The target is the DNA binding domain of an excisionase family protein from Mycobacteriaceae.

Target sequence: MSENDMVTEQLADTVDESPLHTVPEPPRLYTMEEAADRLRVSREYLYRLRKSGDLIVVKFGRRVLVESAEIDRVIAAARTAA

Starting minibinder: SEDAVVDFLRLLEENGADADKFRDIAELLSENYSEVQGSGGFGDLLNDLAQAIIYYARNGDKAEAFDRIIRVVEKYDLSDDVAEHFIDLLD

Structure prediction before any mutation:
Amino acid sequence: MSENDMVTEQLADTVDESPLHTVPEPPRLYTMEEAADRLRVSREYLYRLRKSGDLIVVKFGRRVLVESAEIDRVIAAARTAA
Amino acid sequence: SEDAVVDFLRLLEENGADADKFRDIAELLSENYSEVQGSGGFGDLLNDLAQAIIYYARNGDKAEAFDRIIRVVEKYDLSDDVAEHFIDLLD
């Protein structure tokens, strides 16, 4: 009995490949302009939120971007603050 | 580039803006972006900024003035952090 008789089953079960479960989604990132548009506010308002710490951004070099999850969080926080 | 800063501050004063308020940002830009590429270079950068600041001084529309400043930041490929400095300066 050799070690080779288990290879087929291990290879077949190496990845949980449900297509609905394993499809990676890239992070959704918006420019400040796109985020302002989506929130229906001015870019000035968003930069003010960033400065006060109420908007957390991602920086790639000189550019500032906003994750889609952060937009959702800002909306939720705004409901709480009112 | 020092001449551009002097001209910028004079233009602000002549048009009713508080030039002293913008001296530090103009000096920071001169130190970090004096070799900026584009039509007219650093002088045009400062002239475009002055136009946005004078617009604010005349109209009081902070959101539009800031939007104009953002367009300058994009046009000359400045860091987005430069735009954040103007949040306090336009208050």

All structures and outcomes here were computed, by predicting each complex and assessing its interface, and none was measured.

## Variant 1: F66Y

The F66Y variant was predicted to be a far worse binder than the starting design, which remained the incumbent, the best design so far. In helix 4 of the binder, F66 had rested against the target's R43, E44 and Y47. With tyrosine there, the complex could not be modelled reliably. Tyrosine adds only a hydroxyl, so the site may lack room or a hydrogen-bond partner for it.

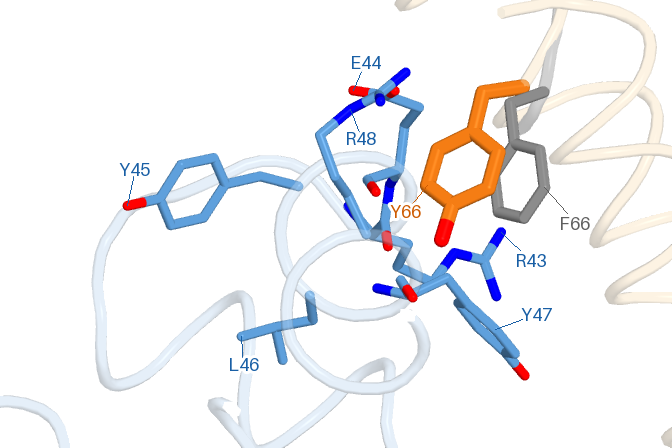
F66Y laid onto the earlier design's pose, with the old side chain gray, the new one orange, and target residues including R43, E44 and Y47 blue. Each close-up shows one of several predicted models, with close polar atoms joined by dashes; some don't hold up in repeat predictions, and the text doesn't count them.

## Variant 2: E84K

In this binder, E84K reduced predicted binding and was dropped. E84, in helix 5, had formed a salt bridge with the target's R50 and leaned against its K51. The variant's placement was uncertain, but a lysine beside two positive side chains would plausibly be repelled.

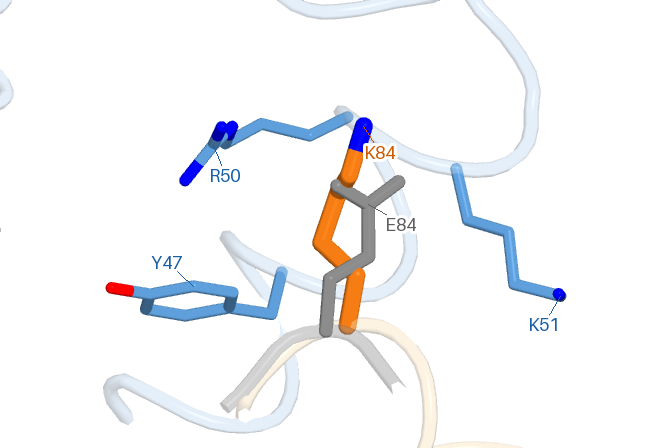
E84K with target residues Y47, R50 and K51.

## Variant 3: E74D/A83Y

Carrying E74D/A83Y, the modelled complex appeared less stable than the incumbent's, and neither substitution was kept. E74 in helix 4 had paired with the target's R43, despite lying near its negative E33, while A83 in helix 5 had touched target Y47. No dependable binding arrangement emerged. Aspartate's shorter reach or tyrosine's bulk could have been responsible.

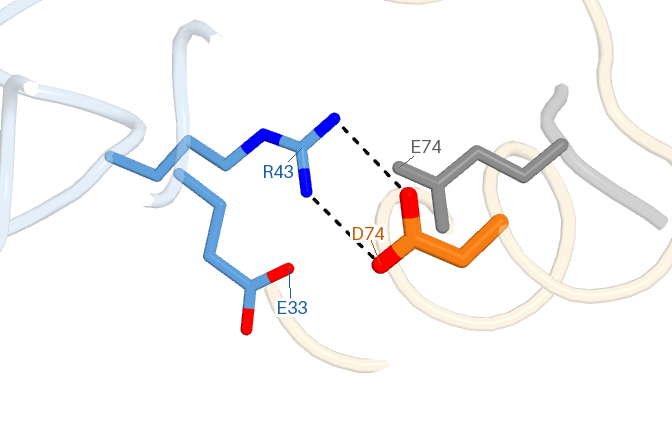
E74D with target residues E33 and R43.

## Variant 4: I87L

With I87L included, the binder was expected to outbind the incumbent, and it took over that role. Like isoleucine, this helix 5 leucine nestled against the target's Y47, R48 and K51, and it added a backbone hydrogen bond to R48. Leucine branches farther from the backbone and suits helices better, which may have improved the fit. The gain came even though the binder's K62, A83 and E84 lost their packing against target E44, Y47 and K51, respectively.

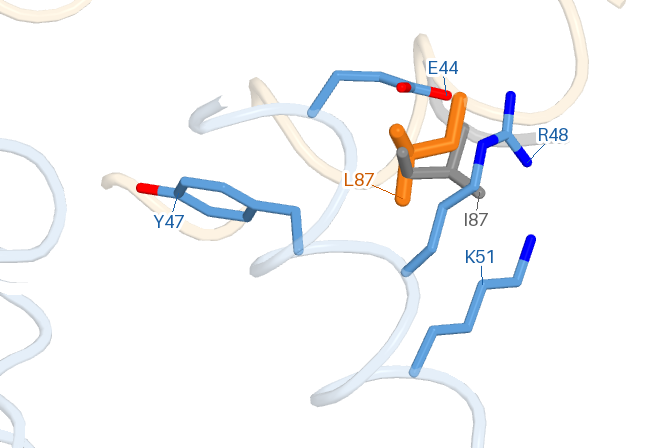
I87L with target residues E44, Y47, R48 and K51.

## Variant 5: D67R/L87M

Against this target, D67R/L87M was predicted to be a much poorer binder than the incumbent and was discarded. D67 in helix 4 had made a salt bridge with the target's R43, so arginine probably turned attraction into repulsion. Methionine also replaced the leucine lying against target Y47, R48 and K51. The model gave no trustworthy placement, and the two effects could not be separated.

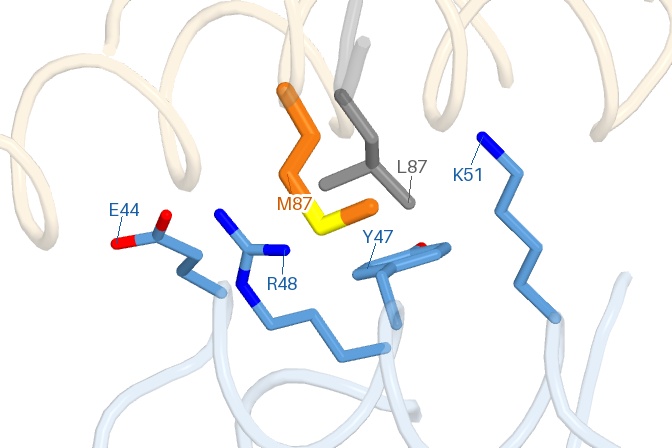
L87M with target residues E44, Y47, R48 and K51.

## Variant 6: A83L

A83L weakened computed binding and was not retained. The helix 5 alanine had no steady target contact in this incumbent, whereas leucine reached target Y47, and the binder's D80 gained a salt bridge with R50. However, binder E74 lost its salt bridge to R43, and the loop residues D77 and L78 lost their bonds to target R63. In this background, the extra bulk may have shifted the binder at the expense of more useful contacts.

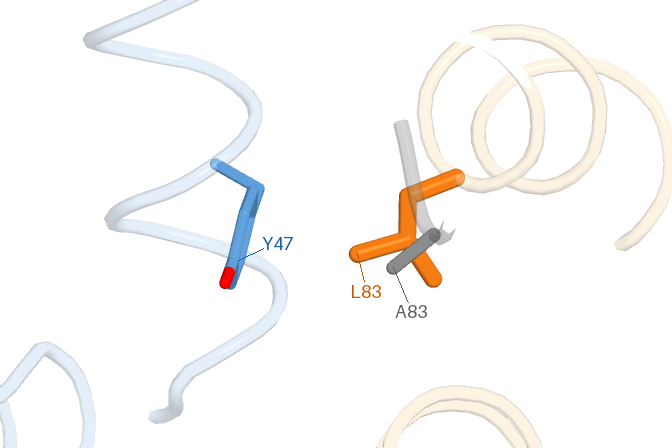
A83L with target residue Y47.

## Variant 7: V5P/S30F

With V5P/S30F, the predicted complex looked less stable than the incumbent's, so the pair was set aside. These positions, in binder helices 1 and 2, had no steady target contact before or after, leaving the result unexplained by the interface. Proline disrupts helices, so an effect on the binder's own fold is possible.

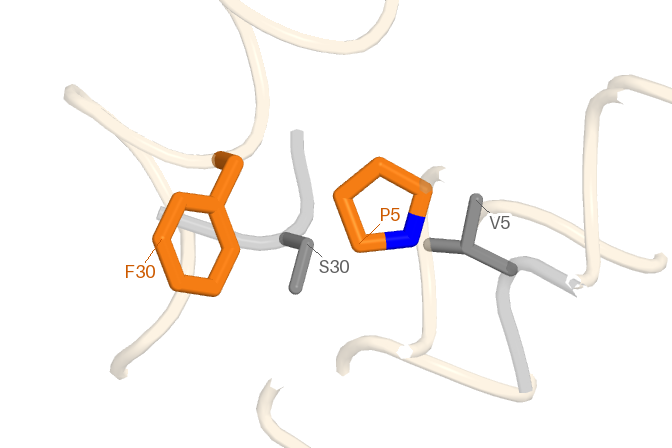
V5P and S30F, with no target residue close enough to be drawn.

## Variant 8: F66M/E84M

The binder containing F66M/E84M was expected to fall far short of the incumbent, which stayed. One methionine replaced the helix 4 ring that met the target's R43, E44 and Y47, and the other removed the helix 5 charge that paired with R50. The resulting geometry was too uncertain to read. A flexible chain may be a poor stand-in for a flat ring, though this variant alone could not assign the loss.

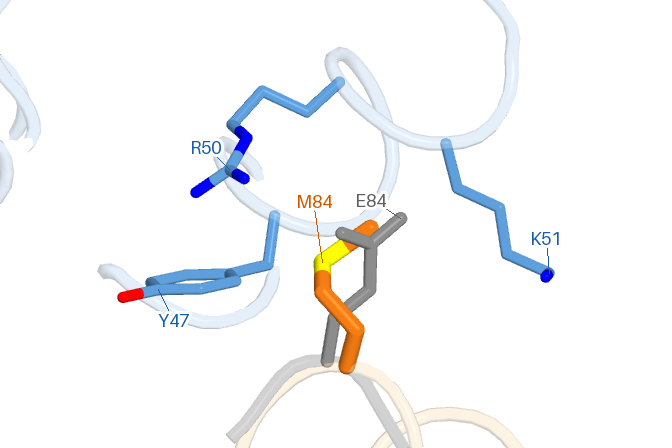
E84M with target residues Y47, R50 and K51.

## Variant 9: I70L

The I70L variant was computed to bind the target less well than the incumbent and was dropped. Leucine kept this helix 4 position against the target's R43 and Y47. Yet the binder's D77 lost its backbone hydrogen bond to R62 and its salt bridge to R63, and L78 lost its backbone bond to R63. Moving bulk farther out along the side chain may have nudged that loop away.

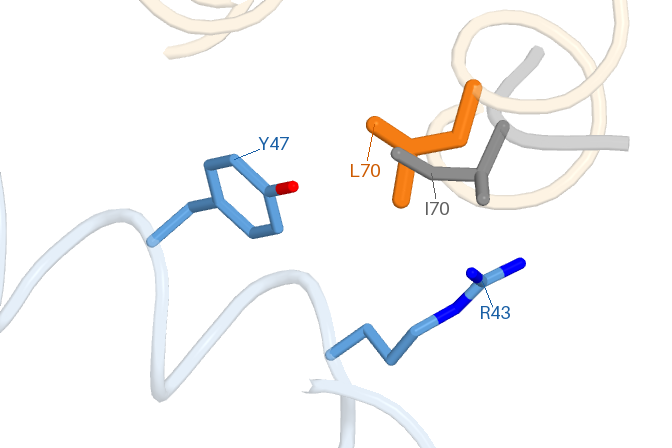
I70L with target residues R43 and Y47.

## Variant 10: E74P

In this binder, E74P sharply reduced predicted binding and was rejected. E74 had supplied a salt bridge to the target's R43, and the variant could not be placed with confidence. Proline removes both the charge and a backbone hydrogen-bond donor, so it may also have distorted helix 4.

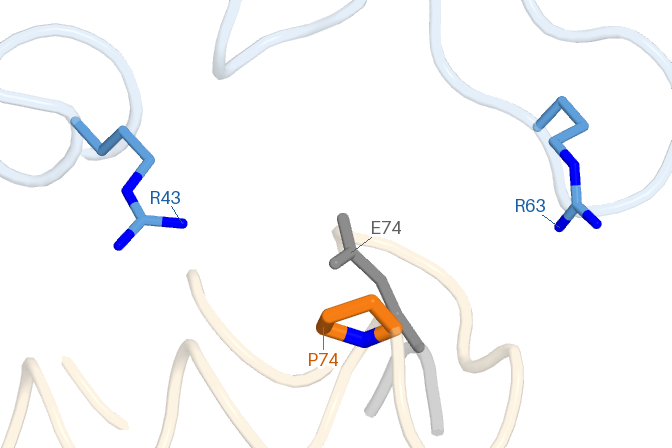
E74P with target residues R43 and R63.

## Variant 11: L78H

Carrying L78H, the modelled complex appeared less stable than the incumbent's, and leucine stayed. L78, in the loop between helices 4 and 5, had made a backbone hydrogen bond to the target's R63, whereas histidine only grazed R62. The neighbouring binder residues suffered too: D77 lost its salt bridge to R63, S79 its packing against R62, and D80 its backbone pairing with R62. The leucine side chain may help hold this loop in shape.

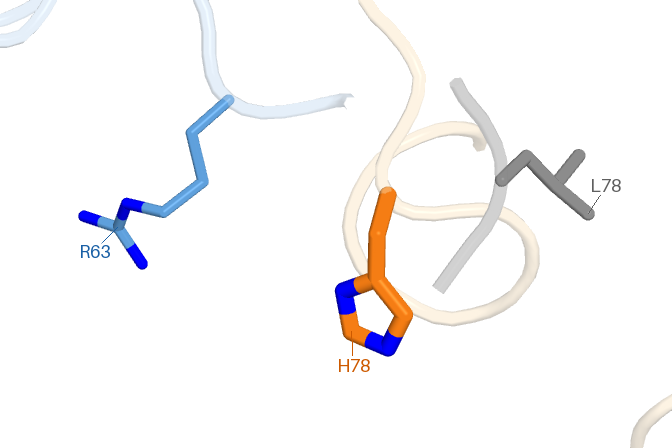
L78H with target residue R63.

## Variant 12: E84S/D91Q

With E84S/D91Q present, the binder was predicted to underperform the incumbent by a wide margin, and neither change was kept. E84 in helix 5 and D91 at the C-terminus had formed salt bridges with the target's R50 and R48, respectively. No reliable arrangement was found. Removing two negative charges from a face that meets a positive surface probably hurt, though their shares are unknown.

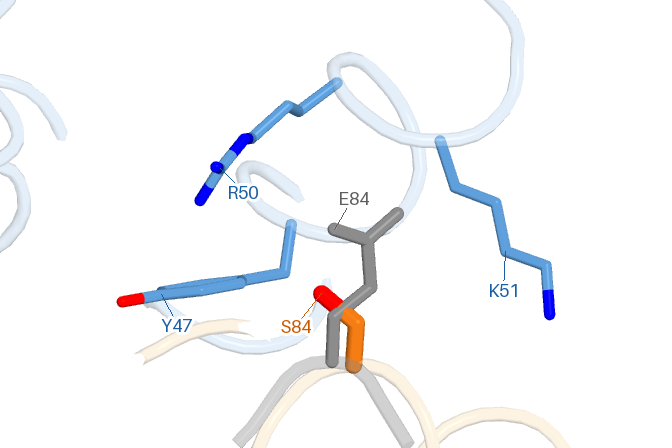
E84S with target residues Y47, R50 and K51.

## Variant 13: I70V/S79D

The I70V/S79D variant was predicted to be a better binder than the incumbent and replaced it. The smaller valine in helix 4 still met the target's R43 and Y47. In the loop, aspartate kept serine's contact with target R62 and added a salt bridge to K59. Binder D80 traded contacts with R63 and V64 for packing and a hydrogen bond with Y47, while binder K62 regained contact with E44. The new charge pair is a plausible cause, but neither substitution was tested alone.

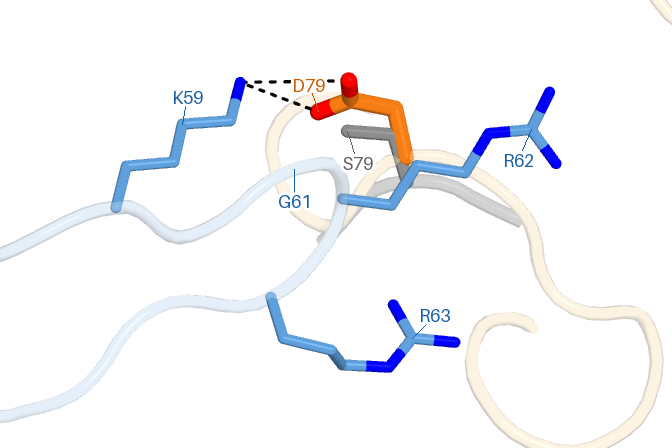
S79D with target residues K59, G61, R62 and R63.

## Variant 14: Y33F/V70A

Y33F/V70A boosted computed binding, and this variant became the incumbent. Binder position 33, in helix 2, had no steady target contact with either ring. Alanine at 70 still touched the target's R43 but no longer reached Y47. Binder D80 left Y47 and R50, recovering its packing and salt bridge with R63 and its hydrogen bond to the V64 backbone. Less bulk at 70 may have let the binder settle more comfortably, although an indirect contribution from Y33F cannot be excluded.

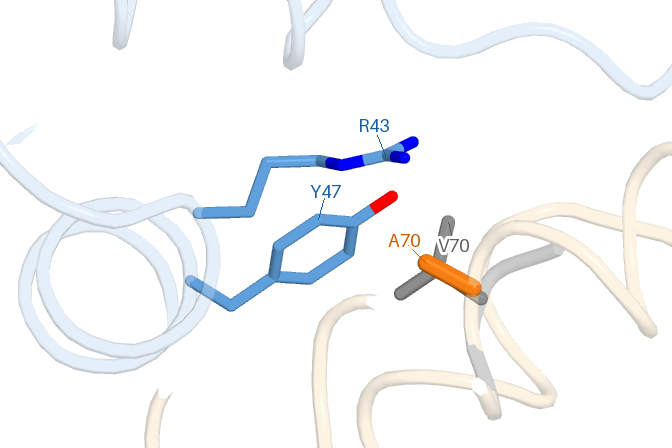
V70A with target residues R43 and Y47.

## Variant 15: A83L

Carrying A83L in this newer background, the predicted complex appeared about as stable as the incumbent's, so alanine stayed. Both side chains touched the target's Y47, and binder D80 switched from R63 and V64 to Y47 and R50. Leucine had been costly in variant 6, so its effect evidently depended on the surrounding sequence, perhaps on the room left by the smaller residue at 70.

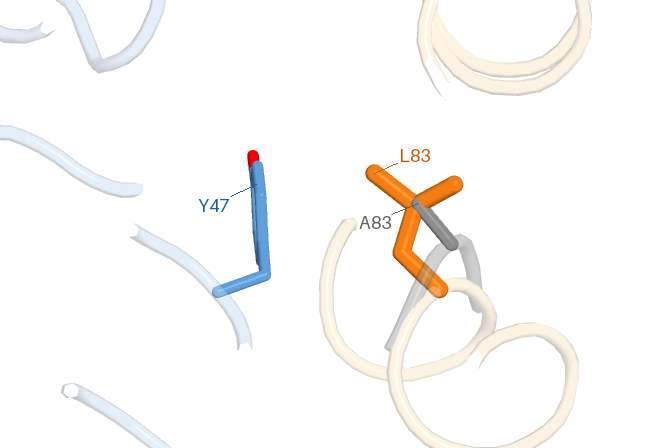
A83L with target residue Y47.

## Variant 16: A4S/E84M

With A4S/E84M included, the binder was expected to track the incumbent closely and did not replace it. Position 4, in helix 1, made no steady target contact either way. Methionine at 84 gave up the salt bridge to the target's R50 but lay against Y47, R50 and K51. Binder D80 again left R63 and V64 for Y47 and R50. The broader packing and substitute salt bridge may have offset the loss.

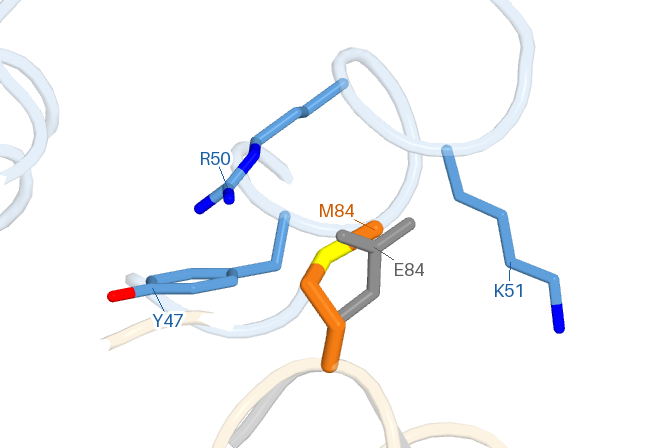
E84M with target residues Y47, R50 and K51.

## Variant 17: I54V/E84M

The I54V/E84M variant was predicted to bind about as well as the incumbent, which again stayed. Position 54, in helix 3, had no steady target contact before or after, and binder M84 and D80 behaved as in variant 16. This tolerance of methionine points toward F66M as the main problem in variant 8, though the background had since changed.

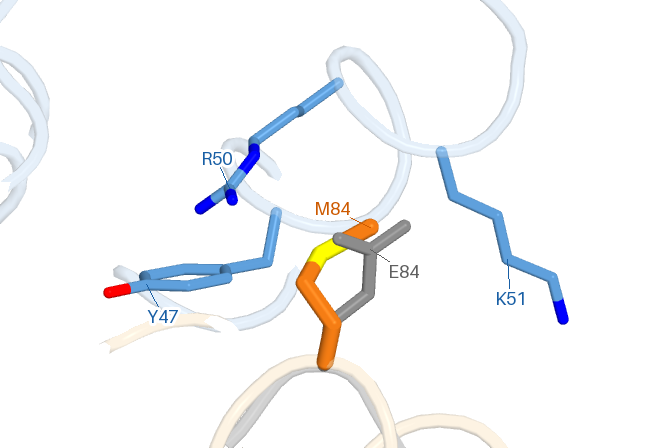
E84M with target residues Y47, R50 and K51.

## Variant 18: K62H

In this binder, K62H reduced predicted binding and was not adopted. K62, in helix 4, had sat near the like charge of the target's R48. Histidine instead touched and hydrogen-bonded to target E44, and binder A63 gained a backbone hydrogen bond to that residue. D80 again left R63 and V64 for Y47, but that move had also occurred in neutral variants, so the contacts do not explain the decline.

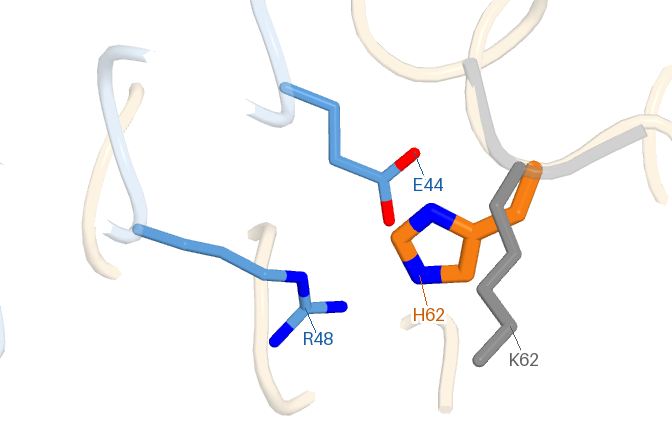
K62H with target residues E44 and R48.

## What the target wants

The best design was variant 14, which carried Y33F/I70A/S79D/I87L relative to the start. It was predicted to bind far better than the starting design, with a confidently modelled interface.

Final sequence: SEDAVVDFLRLLEENGADADKFRDIAELLSENFSEVQGSGGFGDLLNDLAQAIIYYARNGDKAEAFDRIARVVEKYDLDDDVAEHFLDLLD

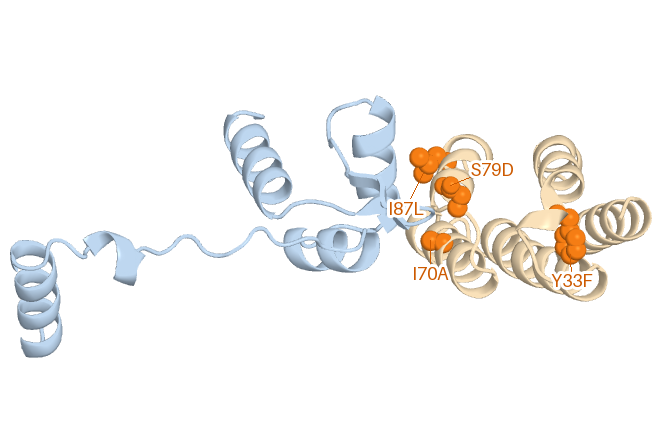
The final complex, with the target pale blue, the binder pale orange, and side chains that differ from the start as orange spheres.

The predictions favor an acidic binder face against this largely positive surface. Binder D67 and E74 paired with target R43, D77 with R62, D79 with K59, D80 with R63, D81 with R50 and K59, E84 with R50, D88 with K51, and D91 with R48. Not all were tested individually, and position 84 accepted methionine in the final background.

Around the target's Y47, the predictions favor carefully sized nonpolar side chains: phenylalanine at binder position 66, leucine at 87, and probably a small residue at 70. Alanine sufficed at 83. They also favor keeping L78, in the loop from 77 to 80 that hydrogen-bonded to target R62, R63 and V64.

The predictions argue against turning interface acids into bases, putting proline in helices, and placing tyrosine at 66, leucine at 70 or histidine at 62 or 78. A new contact alone did not ensure better predicted binding, so each substitution is best judged across the whole interface.